The target is the modifier of suppressor tRNAs from Gualtarvirus, or possibly one domain of it, and the binder is a 125-residue nanobody.

Target sequence: MLKENEKYIINGEEYTFTVDVDTSGMFSNPVALFSNGDKIIKVVYSRLSREYYFSEPIDFNIEYSSYGWRHAN

Starting nanobody: QVQLVESGGGSVQAGGSLRLSCAASGQTSSIIVLGWFRQAPGKEREGVAALIRSSGRTYYADSVKGRFTVSLDNAKNTVYLQMNSLKPEDTALYYCAAIVLLGYGSSPGDGWDYWGQGTQVTVSA

Structure prediction before any mutation:
Amino acid sequence: MLKENEKYIINGEEYTFTVDVDTSGMFSNPVALFSNGDKIIKVVYSRLSREYYFSEPIDFNIEYSSYGWRHAN
Amino acid sequence: QVQLVESGGGSVQAGGSLRLSCAASGQTSSIIVLGWFRQAPGKEREGVAALIRSSGRTYYADSVKGRFTVSLDNAKNTVYLQMNSLKPEDTALYYCAAIVLLGYGSSPGDGWDYWGQGTQVTVSA
């Protein structure tokens, strides 16, 4: 599982991971944020469509589960 | 920044119809989902309908399926909620909301970044 305020390498750069929203319900959308001081990468999981939206392409495999955000194999 | 402005609310009798509009302005190119919520007095706010901008796919709460239709006019950056066969239990303040990929920070409305002021719908028996 990804841990809030820990660092991860994405697209060759180090980012700090935070969880912006993690609520339940059909119209609730979990949000993950990665920040390096210069920019933020935002990942939205839509519970409605079961699709992921990325503010930019990343080489980091990520998915949302009932236990939170994880690095997917 | 994105601004959302609802209009089209009003009073109708049961069985009637209304169409709500939500005009989006500002950095609208960052919007990925548009949705409608409602809140009746003494109740929690609930999701009503949503539209995925890229695909045009729509989703509805069970309580409104078959009666309500959400649609988008991309040229006007305006999302609509057509409400047919209205019931007294549809009486609520209706809000437009948007999910965006641009910007920083928390989304206190269940992952929805921007919200309109709401438009009142009142359905009398």

The site spans target strand residues D20, V21, V31, L33, I40, K42, V44, S46, Y53 and F54, and loop residues T23, M26, F27, S28, N29, L48, S49 and S55. Numbering runs sequentially along each chain, with no antibody scheme. All structures and binding effects here are computed and would need experiments to confirm them. Every swap is in the nanobody, and each mutant is compared with the parent, the best design so far.

The first mutant is Y59->K + S106->K. Y59 in CDR2 rests on target L48 and S49, while S106 in CDR3 grazes target D20. Given these swaps, the nanobody is predicted to bind far worse. No reliable pose emerges, so the cause is uncertain, though lysine may be a poor substitute for the flat ring. The parent stays.

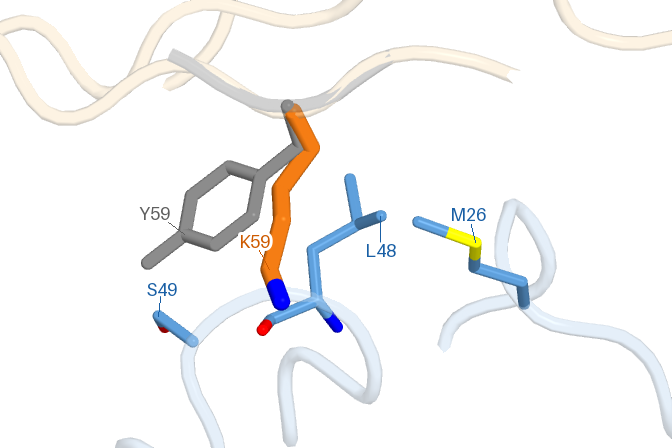
Y59->K on the parent's pose near target M26, L48 and S49, with the old side chain gray, the new one orange and target residues blue. Dashes in these pictures mark polar contacts in a single prediction; some don't hold up in repeat predictions, and the text doesn't count them.

I99->N + D113->S alters CDR3, where I99 lies against target N29 and V44 and D113 forms a salt bridge with target K42. Predicted binding is far weaker than the parent's. The mutant finds no dependable pose, plausibly because it gives up both a hydrophobic contact and a charge pair.

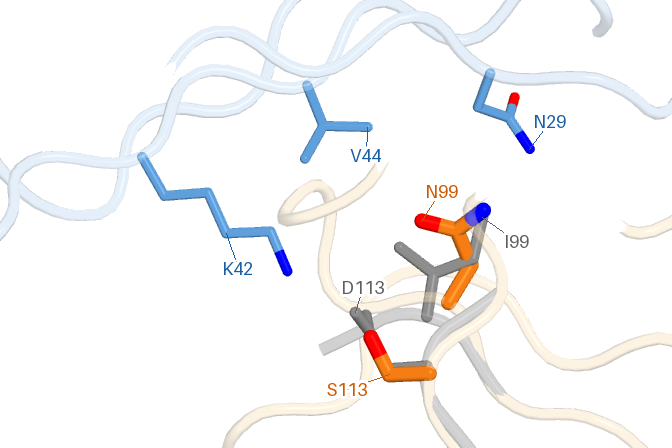
I99->N + D113->S on the parent's pose, near target N29, K42 and V44.

G103->Y + Y104->Q involves CDR3 neighbours: G103 has no steady contact, and Y104 leans on target I40. In this mutant, the modelled association is stronger. Y103 covers target L33, I40 and K42, while Q104 makes no lasting contact and I99 leaves target V44. The ring may be better placed over this largely nonpolar patch, though the swaps are not separated here. Both carry forward.

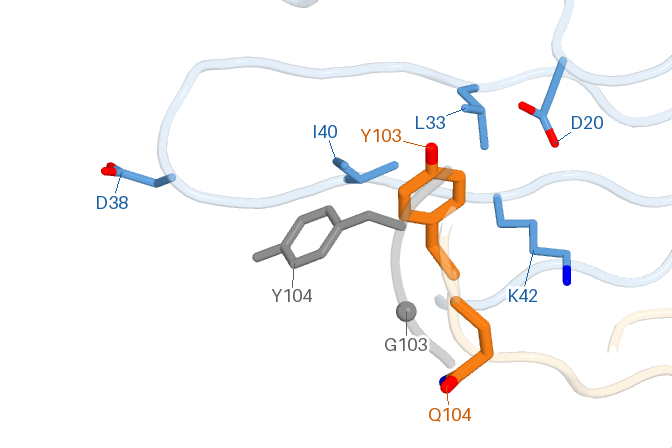
G103->Y + Y104->Q beside target L33, I40 and K42.

L101->R replaces a CDR3 leucine lying across target Y53, F54 and S55. With this swap, the predicted complex weakens sharply. Arginine only skims those residues. Binder Y59 and S107 gain hydrogen bonds, but V100 loses its backbone bond to target K42, and other packing loosens. The long, charged side chain seems to fit poorly in this version of the loop, and the parent stays.

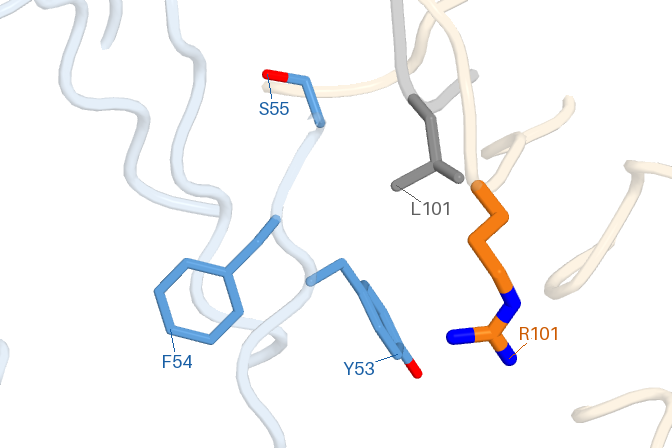
L101->R beside target Y53, F54 and S55.

V33->I enlarges a CDR1 residue with no steady target contact. With isoleucine here, the nanobody is predicted to bind better. I33 just reaches target S46 and Y53, so the added carbon may fill a little space at the interface edge. This becomes the parent.

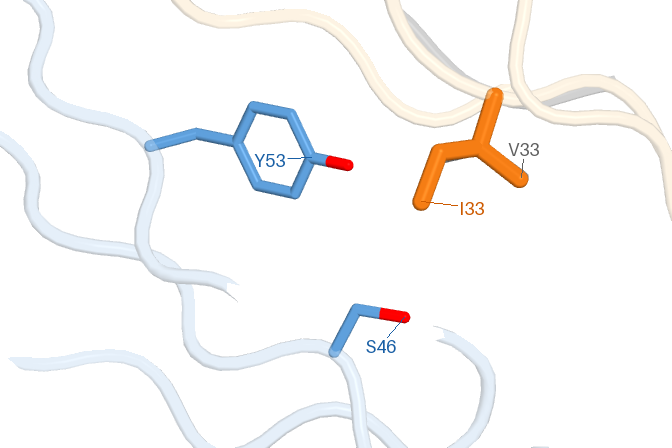
V33->I near target S46 and Y53.

I32->L + Y103->Q changes the CDR1 contact with target Y53 and the ring over target L33, I40 and K42. Computed binding falls below the parent's. L32 still meets Y53, but Q103 only brushes target I40 and S55, and binder I52 and L101 lose some packing. Loss of the ring is the likelier cause. Neither swap is kept.

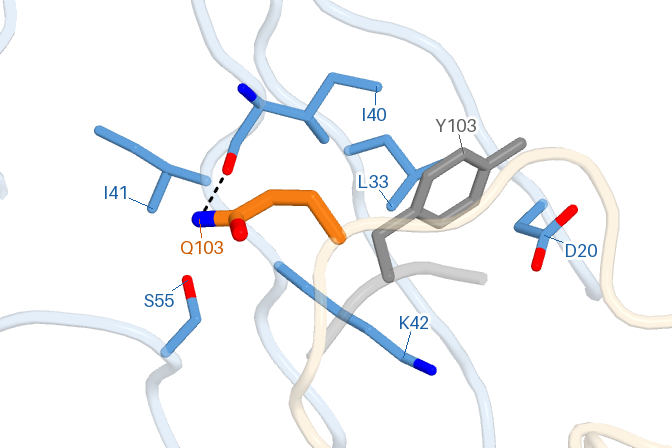
Y103->Q near target L33, I40, K42 and S55.

L101->R returns, now with I33 present, again replacing the leucine on target Y53, F54 and S55. In this mutant, the predicted association is weaker than the parent's. R101 hydrogen-bonds to the target F54 backbone and lies against S55, but leaves Y53. The polar gain apparently does not repay the lost packing in this setting, so leucine stays.

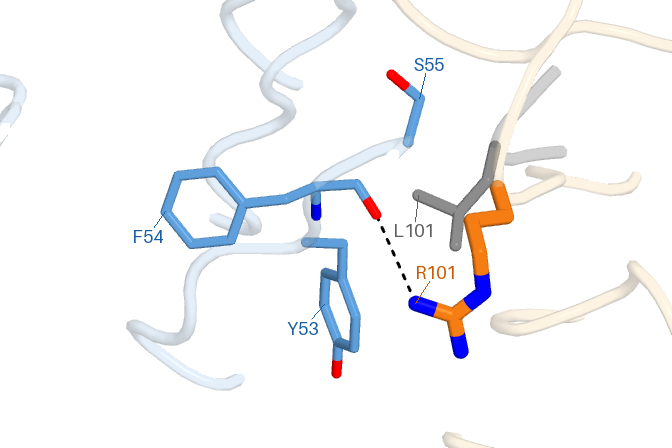
L101->R shown with target Y53, F54 and S55.

L101->E + S107->V changes that same leucine and a CDR3 serine that grazes target D20 and V21. Owing to the pair, the modelled complex weakens greatly. V107 gains a backbone hydrogen bond to target D20 and meets V31, but E101 keeps only a faint touch on target S55, and binder S106 loses its hydrogen bond to D20. Glutamate probably suits the aromatic surface poorly.

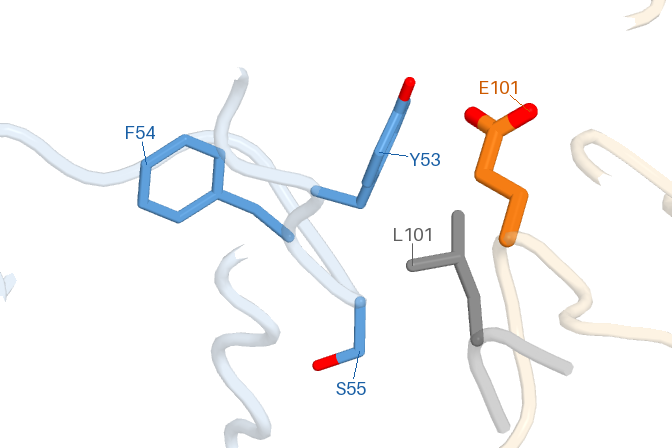
L101->E beside target Y53, F54 and S55.

Y103->R + S106->A replaces the ring on target L33, I40 and K42 and the hydroxyl bonded to target D20. Given both, the nanobody is expected to bind worse. R103 retains L33 and I40 but leaves K42, whose like charge may repel it. A106 makes no steady contact, although binder S107 takes over the bond to D20. The parent stays.

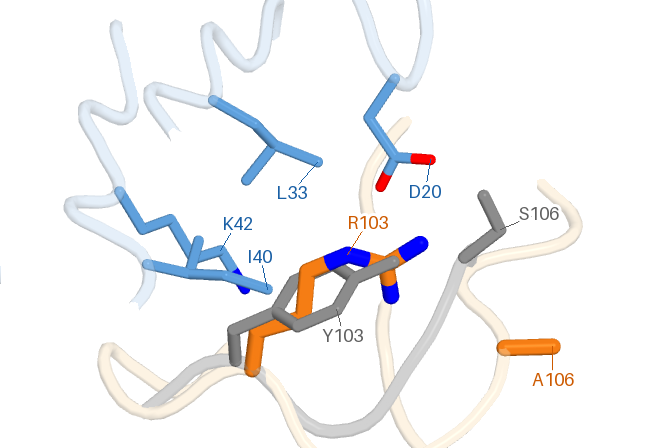
Y103->R + S106->A near target D20, L33, I40 and K42.

I33->V + A50->L shortens the residue near target S46 and Y53 and enlarges a CDR2 alanine that sits against target F27. Predicted binding is far below the parent's, and no trustworthy pose forms. Earlier designs docked with V33, so suspicion falls on L50, which may crowd the space F27 needs.

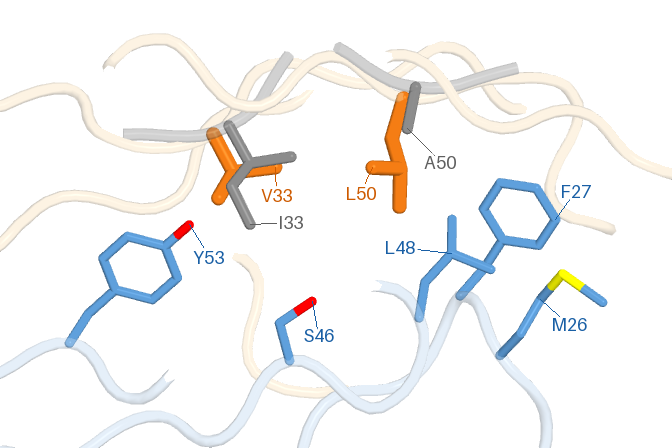
I33->V + A50->L near target F27, S46 and Y53.

L101->S + Y103->T shrinks the side chains covering target Y53 to S55 and target L33, I40 and K42. In this mutant, the computed association is much weaker. S101 barely reaches S55, while T103 keeps I40 and K42 but loses L33. Small polar residues probably leave too much of both patches uncovered.

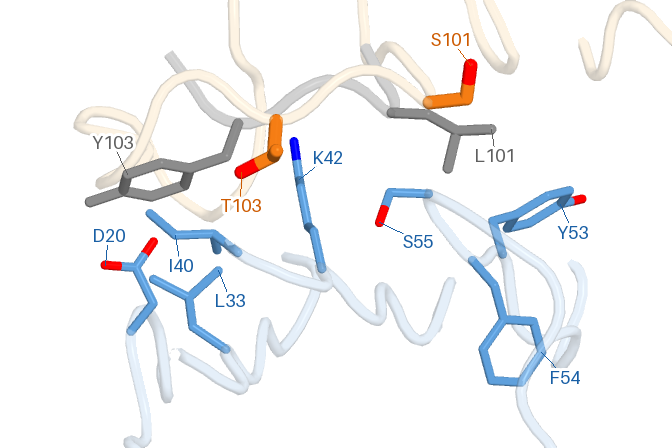
L101->S + Y103->T near target L33, I40, K42, Y53, F54 and S55.

L101->R + D110->Q changes the leucine on target Y53 to S55 and a CDR3 aspartate that touches target S28 and pairs backbone to backbone with N29. With these swaps, the predicted complex weakens sharply. Q110 preserves those contacts, but the pose shifts and R101 has no steady partner. L101->R alone has a smaller predicted cost in this parent, suggesting that glutamine adds harm, though its own contacts do not show why.

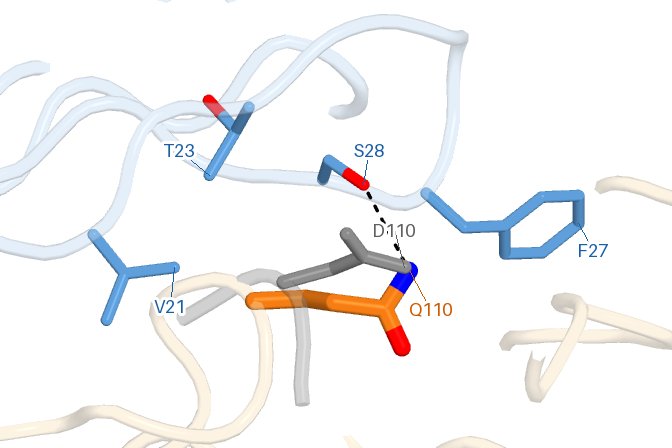
D110->Q near target V21, T23, F27 and S28.

Y59->K + D110->W replaces the ring on target L48 and S49 and the aspartate at target S28 and N29. So altered, the nanobody is predicted to bind far worse. K59 lies on target M26 and L48, while W110 loses the backbone bond and only skims target F27 to N29. Binder Y103 and S106 also lose contacts. Tryptophan may be too bulky for this loop, although both mutants containing K59 fare badly.

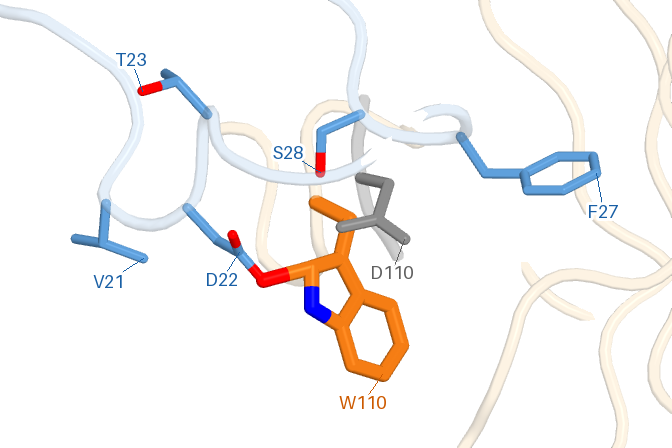
D110->W near target T23, F27 and S28.

Y59->F + D110->E revisits those positions, facing target L48 and S49 and target S28 and N29. Predicted binding is about level with the parent's. Both new residues keep the old contacts; binder R57 gains target S49 and Y103 loses target K42. Preserving the ring and the negative charge appears sufficient, with the tyrosine hydroxyl dispensable. The parent stays.

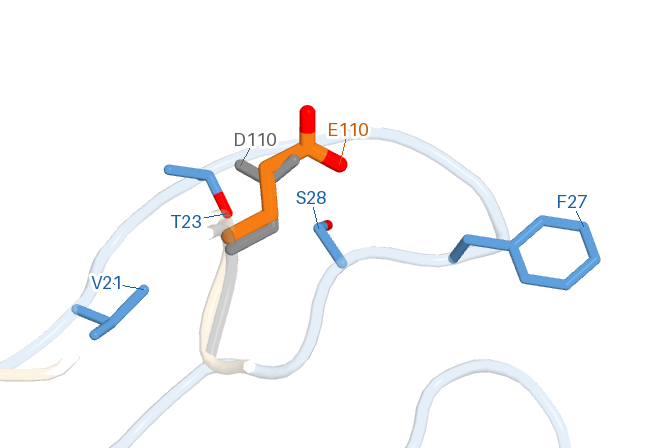
D110->E near target V21, T23, F27 and S28.

I99->V + L101->R trims the isoleucine touching target N29 and replaces the leucine on target Y53 to S55. In this mutant, the modelled association is stronger than the parent's. V99 rests on target V44, and R101 on target F54 and S55. Since L101->R alone weakens this same parent in the predictions, valine makes the difference, perhaps by letting the loop settle so that arginine fits. Valine is not tested alone. Both swaps carry forward.

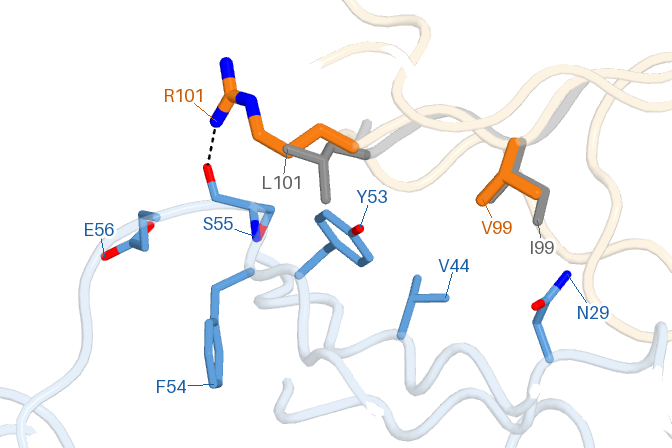
I99->V + L101->R near target N29, V44, F54 and S55.

G111->Y + D113->N changes a CDR3 glycine that grazes target V21, N29 and V31, and the aspartate paired with target K42. Owing to these swaps, the predicted complex weakens greatly, with no reliable pose. Tyrosine may not fit the glycine's space, and asparagine cannot form the salt bridge; either could be responsible.

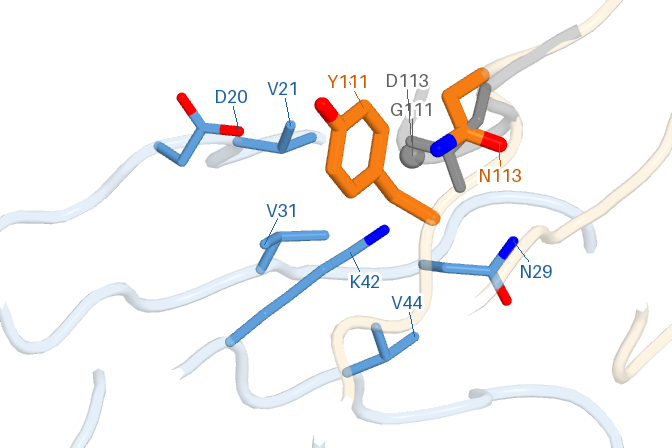
G111->Y + D113->N on the parent's pose, near target V21, N29, V31 and K42.

L102->N + D113->S replaces a CDR3 leucine resting on target S55 and, again, the partner of target K42. Given this pair, the nanobody is expected to bind far worse. Each new residue barely reaches its old partner, and binder Y59, Y103 and S106 lose contacts. Every mutant lacking D113 fares badly, which implicates the salt bridge, though a second swap is always present.

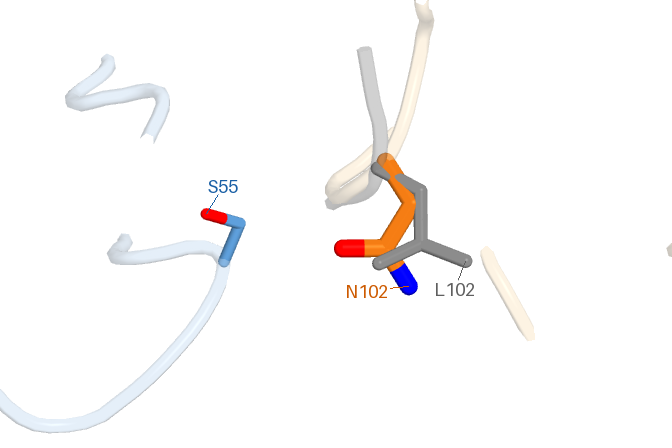
L102->N beside target S55.

Y103->G removes the ring over target L33, I40 and K42. Computed binding drops below the parent's. Glycine only brushes K42, while binder S106 loses its bond to target D20 and D110 leaves target T23. This single swap isolates the tyrosine's contribution, which probably includes both covering the patch and steadying CDR3. Y103 stays.

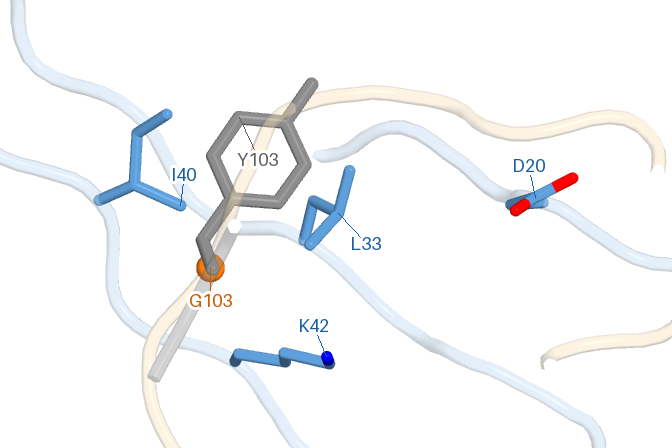
Y103->G near target D20, L33, I40 and K42.

The best design overall carries V33->I, I99->V, L101->R, G103->Y and Y104->Q. It is predicted to bind far better than the start, with a confidently modelled interface.

Final nanobody: QVQLVESGGGSVQAGGSLRLSCAASGQTSSIIILGWFRQAPGKEREGVAALIRSSGRTYYADSVKGRFTVSLDNAKNTVYLQMNSLKPEDTALYYCAAVVRLYQGSSPGDGWDYWGQGTQVTVSA

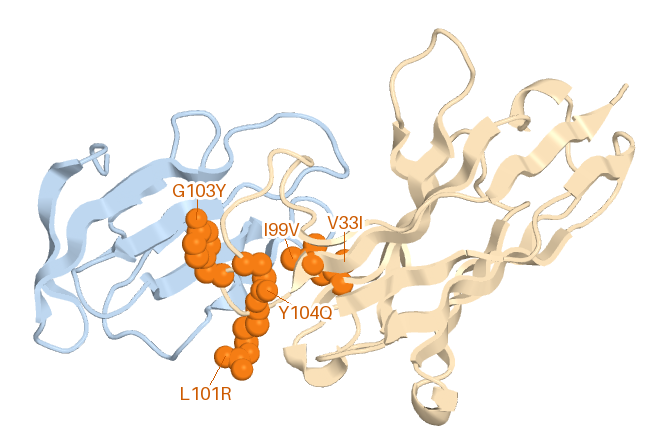
The whole final complex, with the target pale blue, the nanobody pale orange and side chains that differ from the start as orange spheres.

For this target, the predictions favor an interface led by CDR3: tyrosine at binder position 103 over target L33, I40 and K42, aspartate at 113 paired with K42, and a hydroxyl at 106 for target D20. At 101, facing target F54 and S55, leucine serves with I99, while arginine is favored only alongside V99. Position 110 takes a small or medium acidic residue whose backbone pairs with target N29.

Outside CDR3, the predictions favor an aromatic ring at 59 against target L48 and S49, isoleucine at 33, and a small residue at 50, where target F27 meets binder A50, F37 and W112. They argue against neutralizing 113, adding bulk at 50, 110 or 111, placing lysine at 59, or using serine or glutamate at 101, although these warnings all come from paired swaps.